# Side-chain changes in a nanobody directed at a DUF669 protein

The target was a DUF669 domain-containing protein from Eubacteriales, possibly a single domain of it: MDNMKEMRNKVQDGKYDLTLEVAESAYFNTYDDVDTKSGEDLVRNYLRSNSDDACFNDIKINYNKNRHTVRVTAELNYSGNEHKDYSNRGRLM

The starting binder was a nanobody of 119 residues: QVQLVESGGGLVQAGGTLKLSCAASGSISSFAFIAWYRQAPGKQRELVASINKDGITYYADSVKGRFTISKDNAENTLYLRMNSLKPEDTAVYYCKAYSSSGGRFSSYWGQGTQVTVSS

Folding the sequences together gives this model.
């Protein structure tokens, strides 16, 4: 990934802070604006391309015009909530 | 707020040359990122060439060596010189600026100019 740099910092078991840094030309080849919707799409595509099944939230995105980069941060969660036993049809109310 | 107006498109034979212009209503020296995009019928819009506030240029692989982006800060105009044109270069060409206003970056688009390259 010549145009993207990634870092992950462990926050606690099953939780990581993800940072993606993308060159401005690569980012703007795909996205029109620097906004949360585009940042979410970027993180989602990153995870898919790495076969990573984390859930993510807390997207922040920033364009650093002096470094010529777009930076996206997200919290990654590796909880098995989606894989919990679905035979329990009622999280009873 | 920022207006961008493209010109210089037209019909040209393969191997020919065109020079596109994008006149900006504001100072282009303040733009963080300014670029030419193109969209061919039935295709997604793609970045063709860009120049950032520090003058660093980017070119799509399909146009490297044939196209040259430049800007004239005094005239507030962005240019695209297109040499050795091919039928595959046929598209509407758009100028885009990404610039801050009131502490928030926004994209501004021109209306486009048609380039048609005949074989």
């Amino acid at each position: 990934m010549d145009n993207m740099k990634e870092m992950r910092n462990k926050v606690q078991d099953g939780k990581y802070d993800l940072t993606l840094e993308v060159a401005e030309s690569a980012y703007f080849n795909t996205y029109d604006d620097v906004d949360t919707k585009s940042g979410e799409d970027l993180v989602r595509n990153y995870l898919r391309s790495n076969s990573d099944d984390a859930c993510f939230n807390d997207i922040k995105i920033n364009y650093n015009k002096n470094r010529h980069t777009v930076r996206v941060t997200a919290e990654l969660n590796y909880s098995g909530n989606e894989h919990k036993d679905y035979s329990n049809r009622g999280r009873l109310m | 707020q920022v207006q961008l107006v493209e010109s210089g498109g037209g019909l040209v034979q393969a191997g020919g040359t065109l020079k596109l212009s994008c006149a900006a209503s504001g100072s282009i020296s303040s733009f963080a990122f300014i670029a030419w995009y193109r969209q061919a019928p039935g295709k997604q819009r793609e970045l063709v060439a860009s120049i950032n506030k520090d003058g660093i240029t980017y070119y799509a692989d399909s146009v490297k060596g044939r196209f040259t982006i430049s800007k004239d800060n005094a005239e507030n105009t962005l240019y695209l010189r297109m040499n050795s044109l091919k039928p595959e270069d046929t598209a509407v060409y758009y100028c885009k600026a990404y610039s801050s206003s009131g502490g928030r970056f926004s994209s501004y688009w021109g209306q486009g100019t048609q380039v048609t390259v005949s074989s």

The modelled site comprised target Glu24, Ser25, Phe28 and Asn29 in a helix, Asp32, Asp33 and Val34 in the following loop, and a strand-and-loop segment around Tyr63, Lys65 and His68. The nanobody met it with all three complementarity-determining regions (CDRs) and part of its framework. Numbering is sequential along each chain and follows no antibody scheme.

All structures and binding effects described here were computed, and none was measured. Each trial changed the best design so far, called the incumbent, and was compared with it.

## Trial 1: F33W+I56T+Y98E+S106N

Binder Phe33 lay against target Glu24 and Phe28. Binder Tyr98 contacted target Phe28, Asp33, Val34 and Tyr63 and hydrogen-bonded to the Val34 backbone, while Ile56 and Ser106 only grazed the target. The variant underperformed severely in silico and could not be placed reliably. A carboxylate at position 98 probably suited its aromatic surroundings poorly, although no change was isolated.

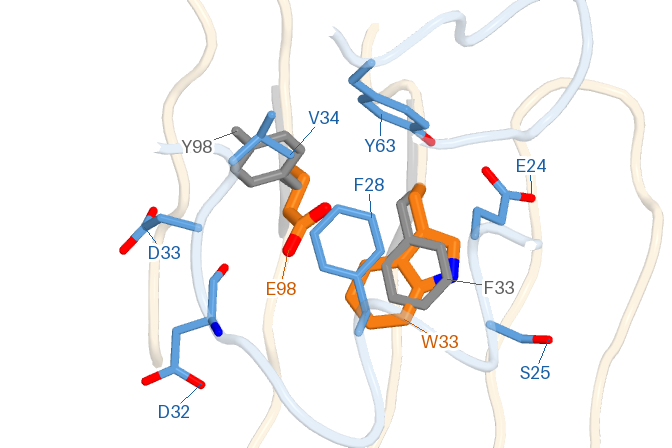
Y98E and F33W near target Glu24, Phe28, Val34 and Tyr63, with old side chains gray, new ones orange and target residues blue. Dashes in these pictures mark polar contacts in a single prediction; the discussion ignores those that don't recur across predictions.

## Trial 2: S50N+Y58Q+Y98Q+S107N

Amides replaced Tyr98 and three other binder residues: Ser50, which brushed target Ser25; Tyr58, which rested on it; and Ser107, which hydrogen-bonded to target Asp33. The combination was predicted to be very harmful. No dependable complex emerged, perhaps because flexible glutamines could not replace the broad surfaces of two rings.

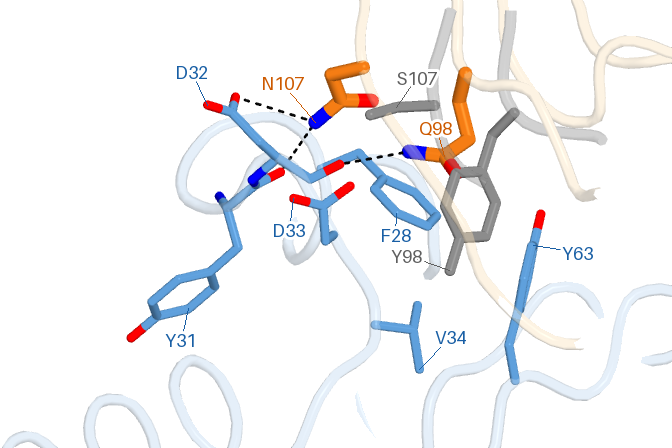
Y98Q and S107N beside target Phe28, Asp33, Val34 and Tyr63.

## Trial 3: S107N

Binder Ser107, the CDR3 partner of target Asp33, was now changed alone. The result was inferior by the score, and its placement was uncertain. Asparagine can also donate hydrogen bonds, so the difficulty may have been its size or geometry.

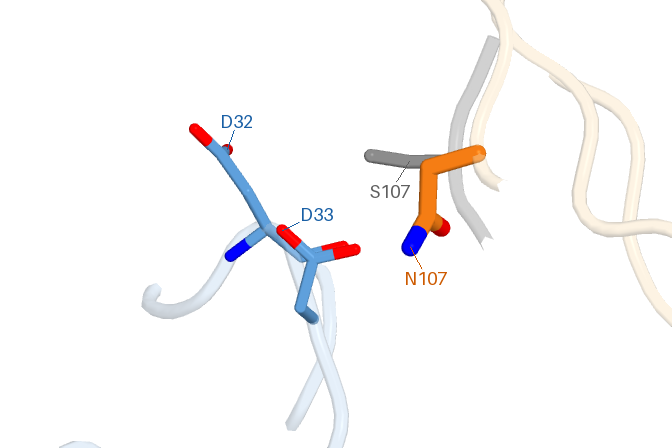
S107N beside target Asp32 and Asp33.

## Trial 4: D54H+Y98I+F105E+S107K

Binder Asp54 hydrogen-bonded to target His68, and binder Phe105 leaned on target Tyr63. Both were replaced along with Tyr98 and Ser107. This design fell far below the incumbent by the score and had no credible binding orientation. Removing two rings from around target Tyr63 plausibly contributed, as did replacing two hydrogen-bond partners.

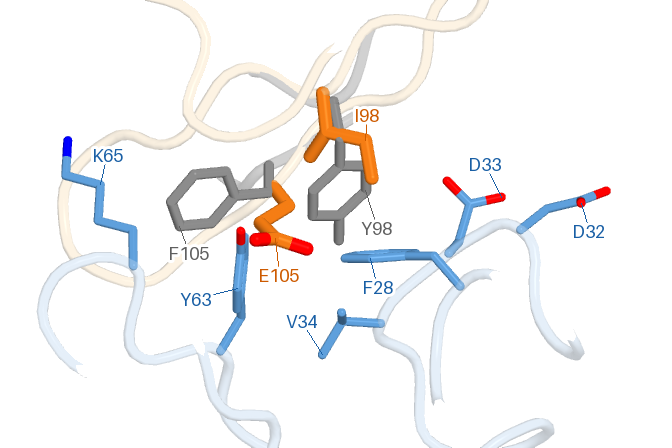
Y98I and F105E near target Phe28, Val34, Tyr63 and Lys65.

## Trial 5: K53R

In CDR2, Lys53 lay along target Lys65 and Asn66 and hydrogen-bonded to the latter. Arginine was predicted to be strongly harmful, leaving the complex poorly defined. Since the charge was preserved, the bulkier guanidinium group may have been hard to accommodate.

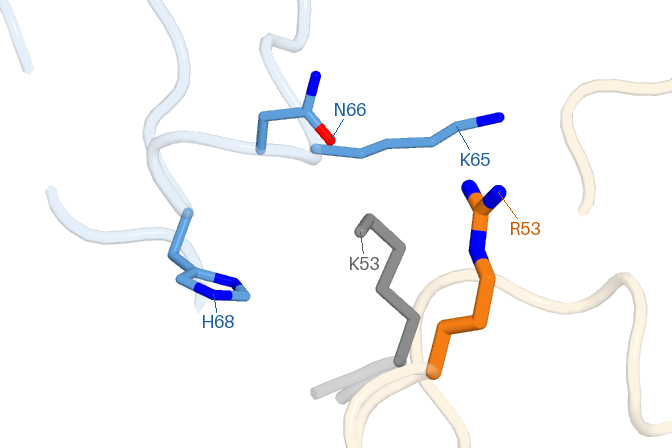
K53R with target Lys65, Asn66 and His68.

## Trial 6: N52K

Binder Asn52 sat against target Glu24 and His68 and hydrogen-bonded to both. The lysine variant underperformed by a wide margin in silico, with no trustworthy placement. Although lysine complements glutamate in charge, it probably could not reproduce the bridge made by a short amide that both donates and accepts hydrogen bonds.

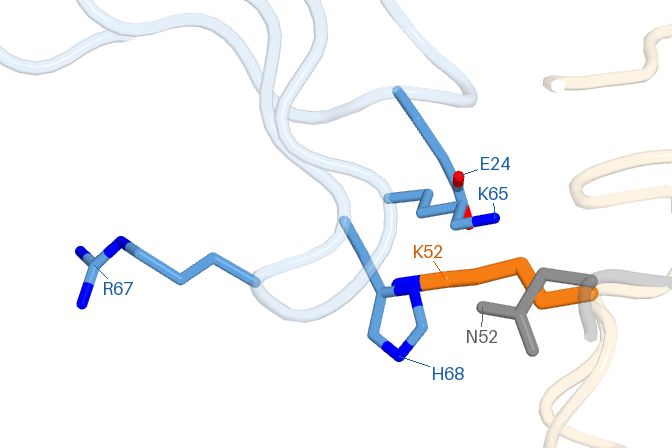
N52K near target Glu24, Lys65 and His68.

## Trial 7: F33S+Y98W

Of two binder rings touching target Phe28, Phe33 was removed and Tyr98 enlarged. The pair proved far inferior by the score, and its contacts could not be established. Serine may have left a gap, tryptophan may have crowded the site, or both.

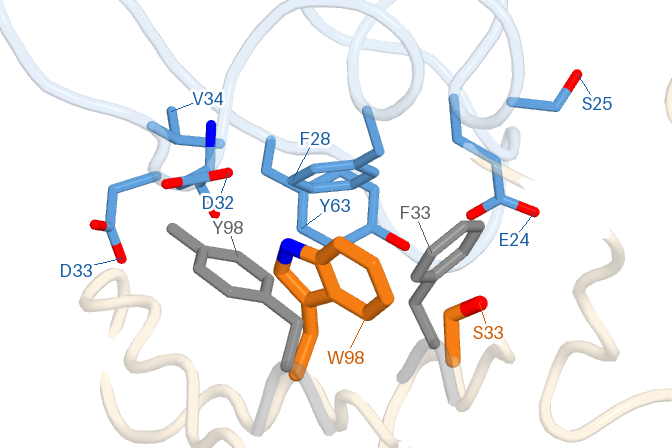
Y98W and F33S around target Glu24, Phe28, Val34 and Tyr63.

## Trial 8: N52D

This change kept the shape of binder Asn52, the bridge between target Glu24 and His68, but made it acidic. It was predicted to be highly harmful. No reliable arrangement was found, plausibly because aspartate lacks the amide donor and would repel Glu24. Together with N52K, this suggested a need for a compact, neutral side chain.

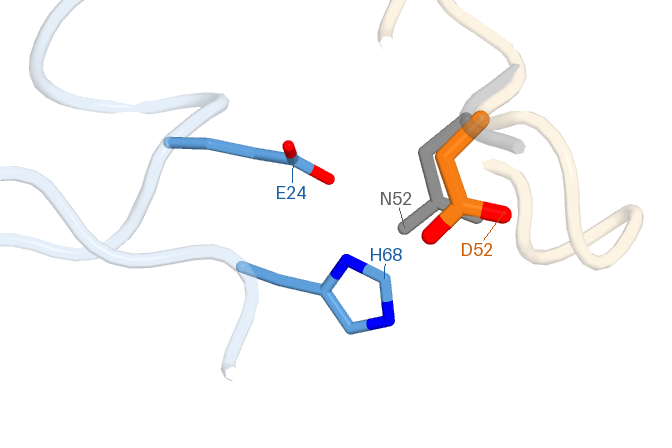
N52D with target Glu24 and His68.

## Trial 9: S100D

Ser100 in CDR3 had no consistent contact with the target. The aspartate variant outperformed the starting design in silico and became the incumbent. Asp100 made only glancing contact with target Lys65, so the gain may have come from charge attraction, which does not require close packing.

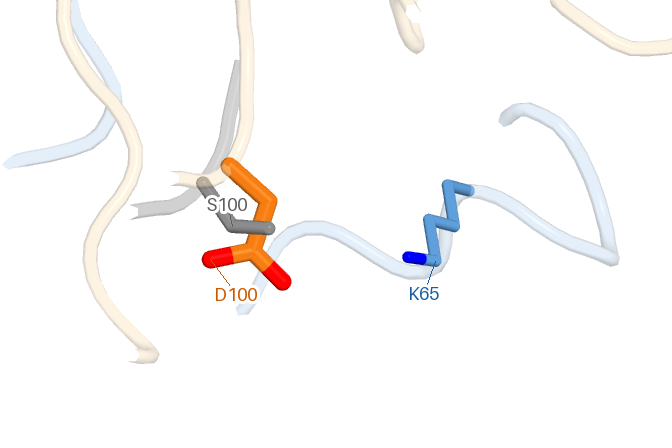
S100D and target Lys65.

## Trial 10: F33K+Y58R+F105R

Basic residues replaced three binder rings: Phe33 against target Glu24 and Phe28, Tyr58 against target Ser25, and Phe105, now against target Tyr63 and Lys65. The set was predicted to be very harmful and gave no well-defined complex. Lost aromatic packing was a likely cause, possibly compounded by repulsion from target Lys65.

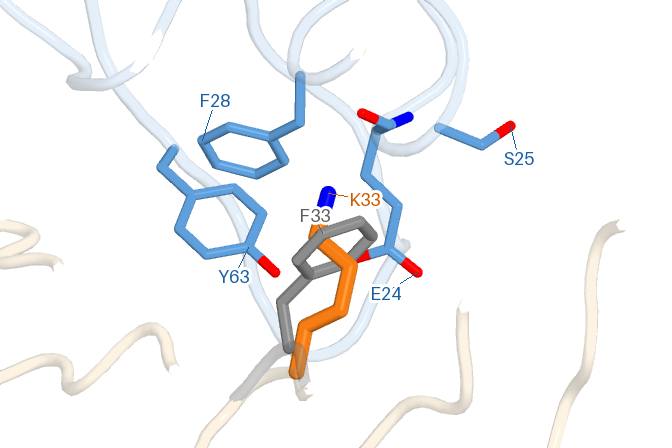
F33K near target Glu24, Ser25, Phe28 and Tyr63.

## Trial 11: Y98F

Binder Tyr98, still hydrogen-bonded to the backbone of target Val34, lost only its hydroxyl. The variant underperformed heavily in silico and could not be positioned with confidence. In this incumbent, the hydrogen bond apparently supplied anchoring that the ring alone could not.

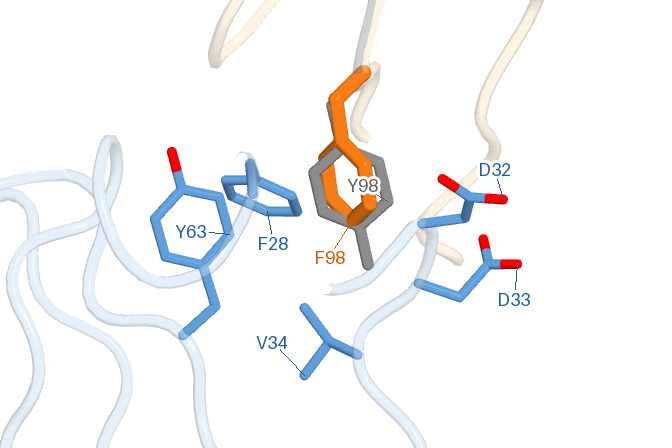
Y98F among target Phe28, Asp33, Val34 and Tyr63.

## Trial 12: K53S+S101D+S107T

Binder Lys53 engaged target Lys65 and Asn66, and binder Ser101 had no regular partner. Binder Ser107 hydrogen-bonded to target Asp33 and the Asp32 backbone. The combination was superior by the score, and all three changes were carried forward.

Ser53 touched only target Lys65, Asp101 made no lasting contact, and Thr107 kept the bond to target Asp33. Elsewhere, binder Tyr98 lost its contact with target Asp33 and its bond to the Val34 backbone. These losses did not explain the gain, though a more negative binder surface may have suited target Lys65.

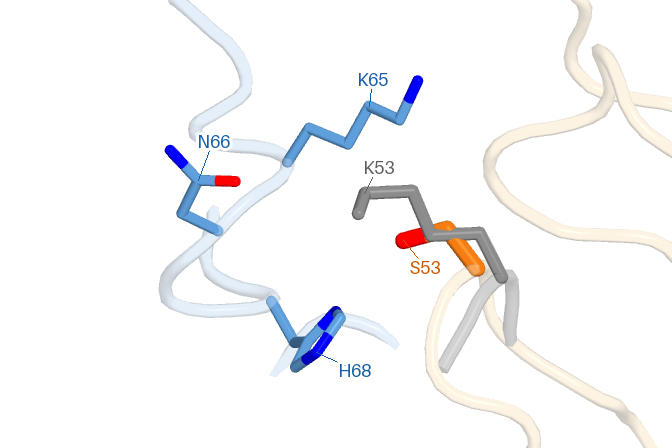
K53S beside target Lys65, Asn66 and His68.

## Trial 13: Y98F+F105Y

Binder Tyr98 now lay against target Phe28, Val34 and Tyr63 without its hydrogen bond, while binder Phe105 touched target Tyr63. Exchanging the two residue types was predicted to be helpful, and both changes were retained.

Phe98 preserved the packing. Tyr105 reached target Val34, Asn62 and Tyr63 and hydrogen-bonded to the Tyr63 backbone, although target Lys65 lost its contact with binder Ser53 and a salt bridge with binder Asp100. The contrast with trial 11 showed that a change can depend on its background: the hydroxyl at 98 had probably become dispensable, or the new anchor at 105 compensated for it.

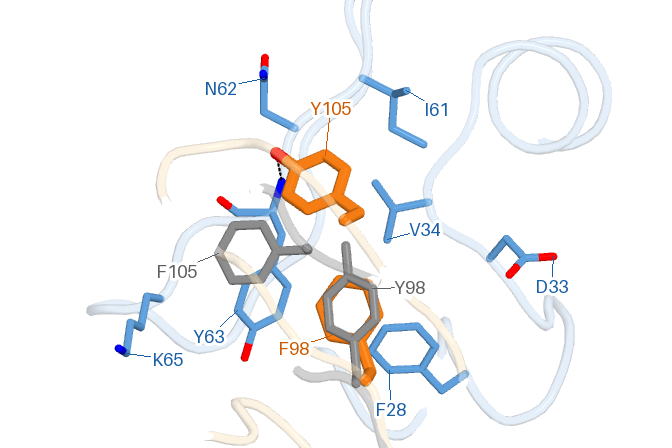
Y98F and F105Y with target Phe28, Val34, Asn62 and Tyr63.

## Trial 14: N52S+D54P+I56V+T107S

Binder Asn52 and Asp54 hydrogen-bonded to target His68, which binder Ile56 skimmed. Binder Thr107 by now bonded to both target Asp33 and the Asp32 backbone. By the score the variant was greatly inferior, and its orientation was unresolved. Disruption of the CDR2 hydrogen bonds was a reasonable explanation, and proline may also have distorted the loop.

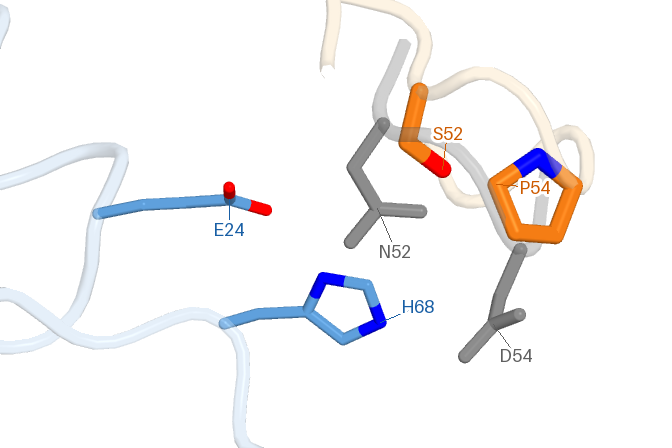
N52S and D54P beside target Glu24 and His68.

## Trial 15: Y58D

The ring of binder Tyr58 rested on target Ser25. Its replacement was predicted to be harmless but brought no clear gain, so the incumbent kept tyrosine. Asp58 maintained the contact and added a hydrogen bond to Ser25, which binder Phe33 now touched as well. These interactions may have offset the lost ring surface.

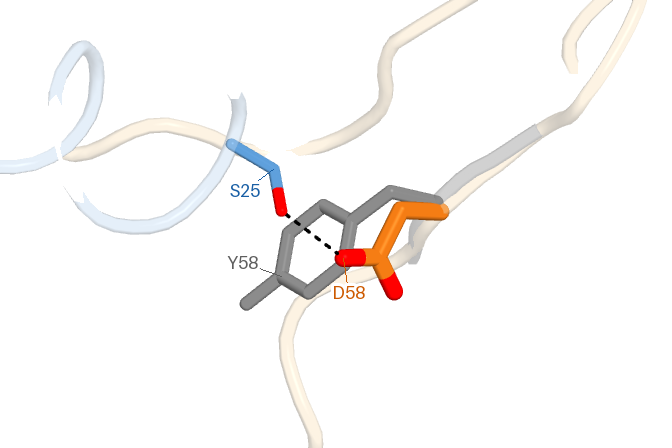
Y58D next to target Ser25.

## Trial 16: K96W+D100Y

In CDR3, Lys96 hydrogen-bonded to the backbone of target Asp32, and Asp100 had settled against target Tyr63. With aromatic residues at both positions, the design underperformed markedly in silico and lacked a convincing bound structure. Added bulk or the loss of a positive donor beside the acidic target loop could have been responsible.

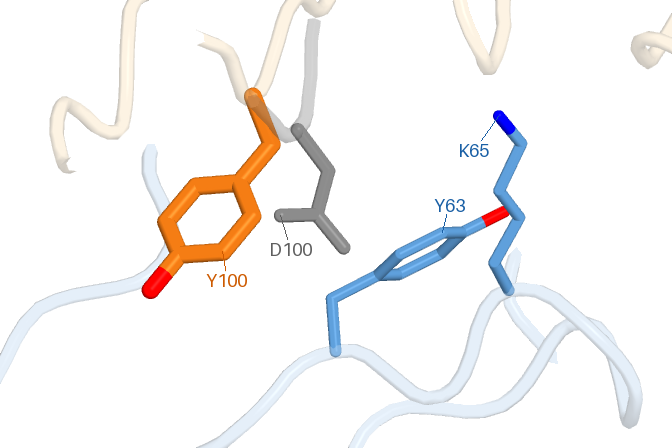
D100Y near target Tyr63 and Lys65.

## Trial 17: F31I+I34L+G55D+R104I

Binder Phe31 and Ile34 in CDR1, Gly55 in CDR2 and Arg104 in CDR3 all lacked persistent target contacts. The variant outperformed the incumbent in silico and replaced it. The new residues made no such contacts either, so the interface did not explain the result. An effect on loop shape or overall charge was possible.

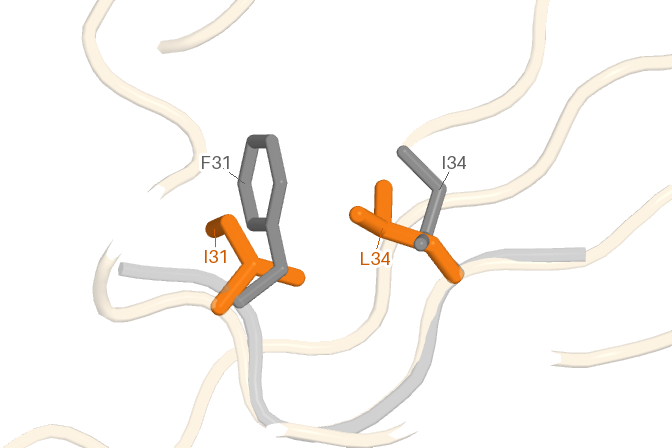
F31I and I34L, with no target residue near enough to be drawn.

## Trial 18: F33R+Y105T

Binder Phe33 covered target Glu24, Ser25 and Phe28, while binder Tyr105 held target Val34, Asn62 and Tyr63. Replacing both was predicted to be severely harmful, and no reliable complex resulted. Threonine was probably too short to reach the Tyr63 backbone, and arginine may have fitted the helix poorly.

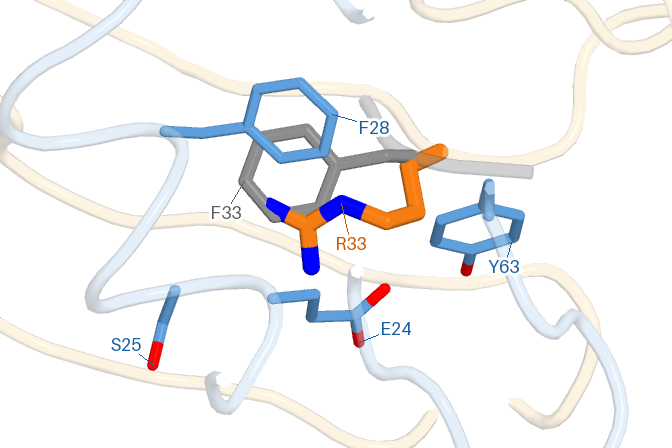
F33R near target Glu24, Ser25, Phe28 and Tyr63.

## The final design and the preferences of the target

The best design overall came from trial 17: QVQLVESGGGLVQAGGTLKLSCAASGSISSIAFLAWYRQAPGKQRELVASINSDDITYYADSVKGRFTISKDNAENTLYLRMNSLKPEDTAVYYCKAFSDDGGIYSTYWGQGTQVTVSS

It carried F31I+I34L+K53S+G55D+Y98F+S100D+S101D+R104I+F105Y+S107T, far outperformed the starting nanobody in silico, and had a confidently predicted interface.

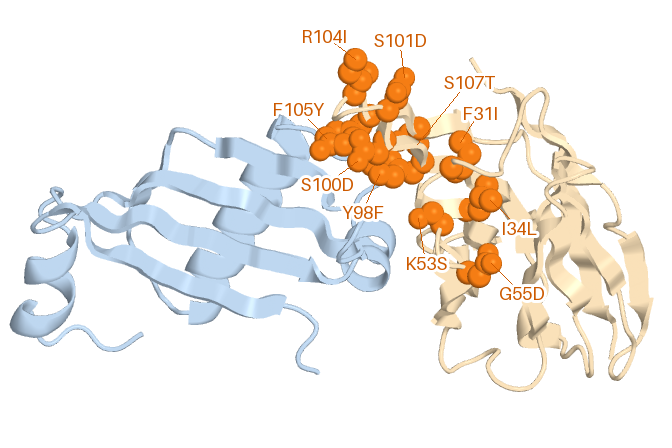
The final complex, with the target pale blue, the binder pale orange and side chains that differ from the start as orange spheres.

The predictions favored an aromatic core, with binder Phe33 on the target helix, Phe98 among target Phe28, Val34 and Tyr63, and Tyr105 bonded to the target Tyr63 backbone. Around it they favored closely matched polar groups: a neutral amide at binder position 52 for target Glu24 and His68, aspartate at 54 for His68, lysine at 96 for the Asp32 backbone, and a small hydroxyl residue at 107 for Asp33. The evidence for positions 33, 54, 96 and 105 came only from contacts and combined changes.

The framework contributed in the model but was never varied. Its Tyr37 and Leu47 met the target helix, while its Arg45 formed a salt bridge with target Asp32 and its Trp109 lay against the same residue.

At the periphery, the predictions favored aspartate at binder position 100 and accepted tyrosine or aspartate at 58. They disfavored lysine or aspartate at 52, arginine at 53, asparagine at 107, and combinations that stripped rings from the core. Phenylalanine at 98 was favored only alongside Tyr105, after the original hydrogen bond at 98 had gone.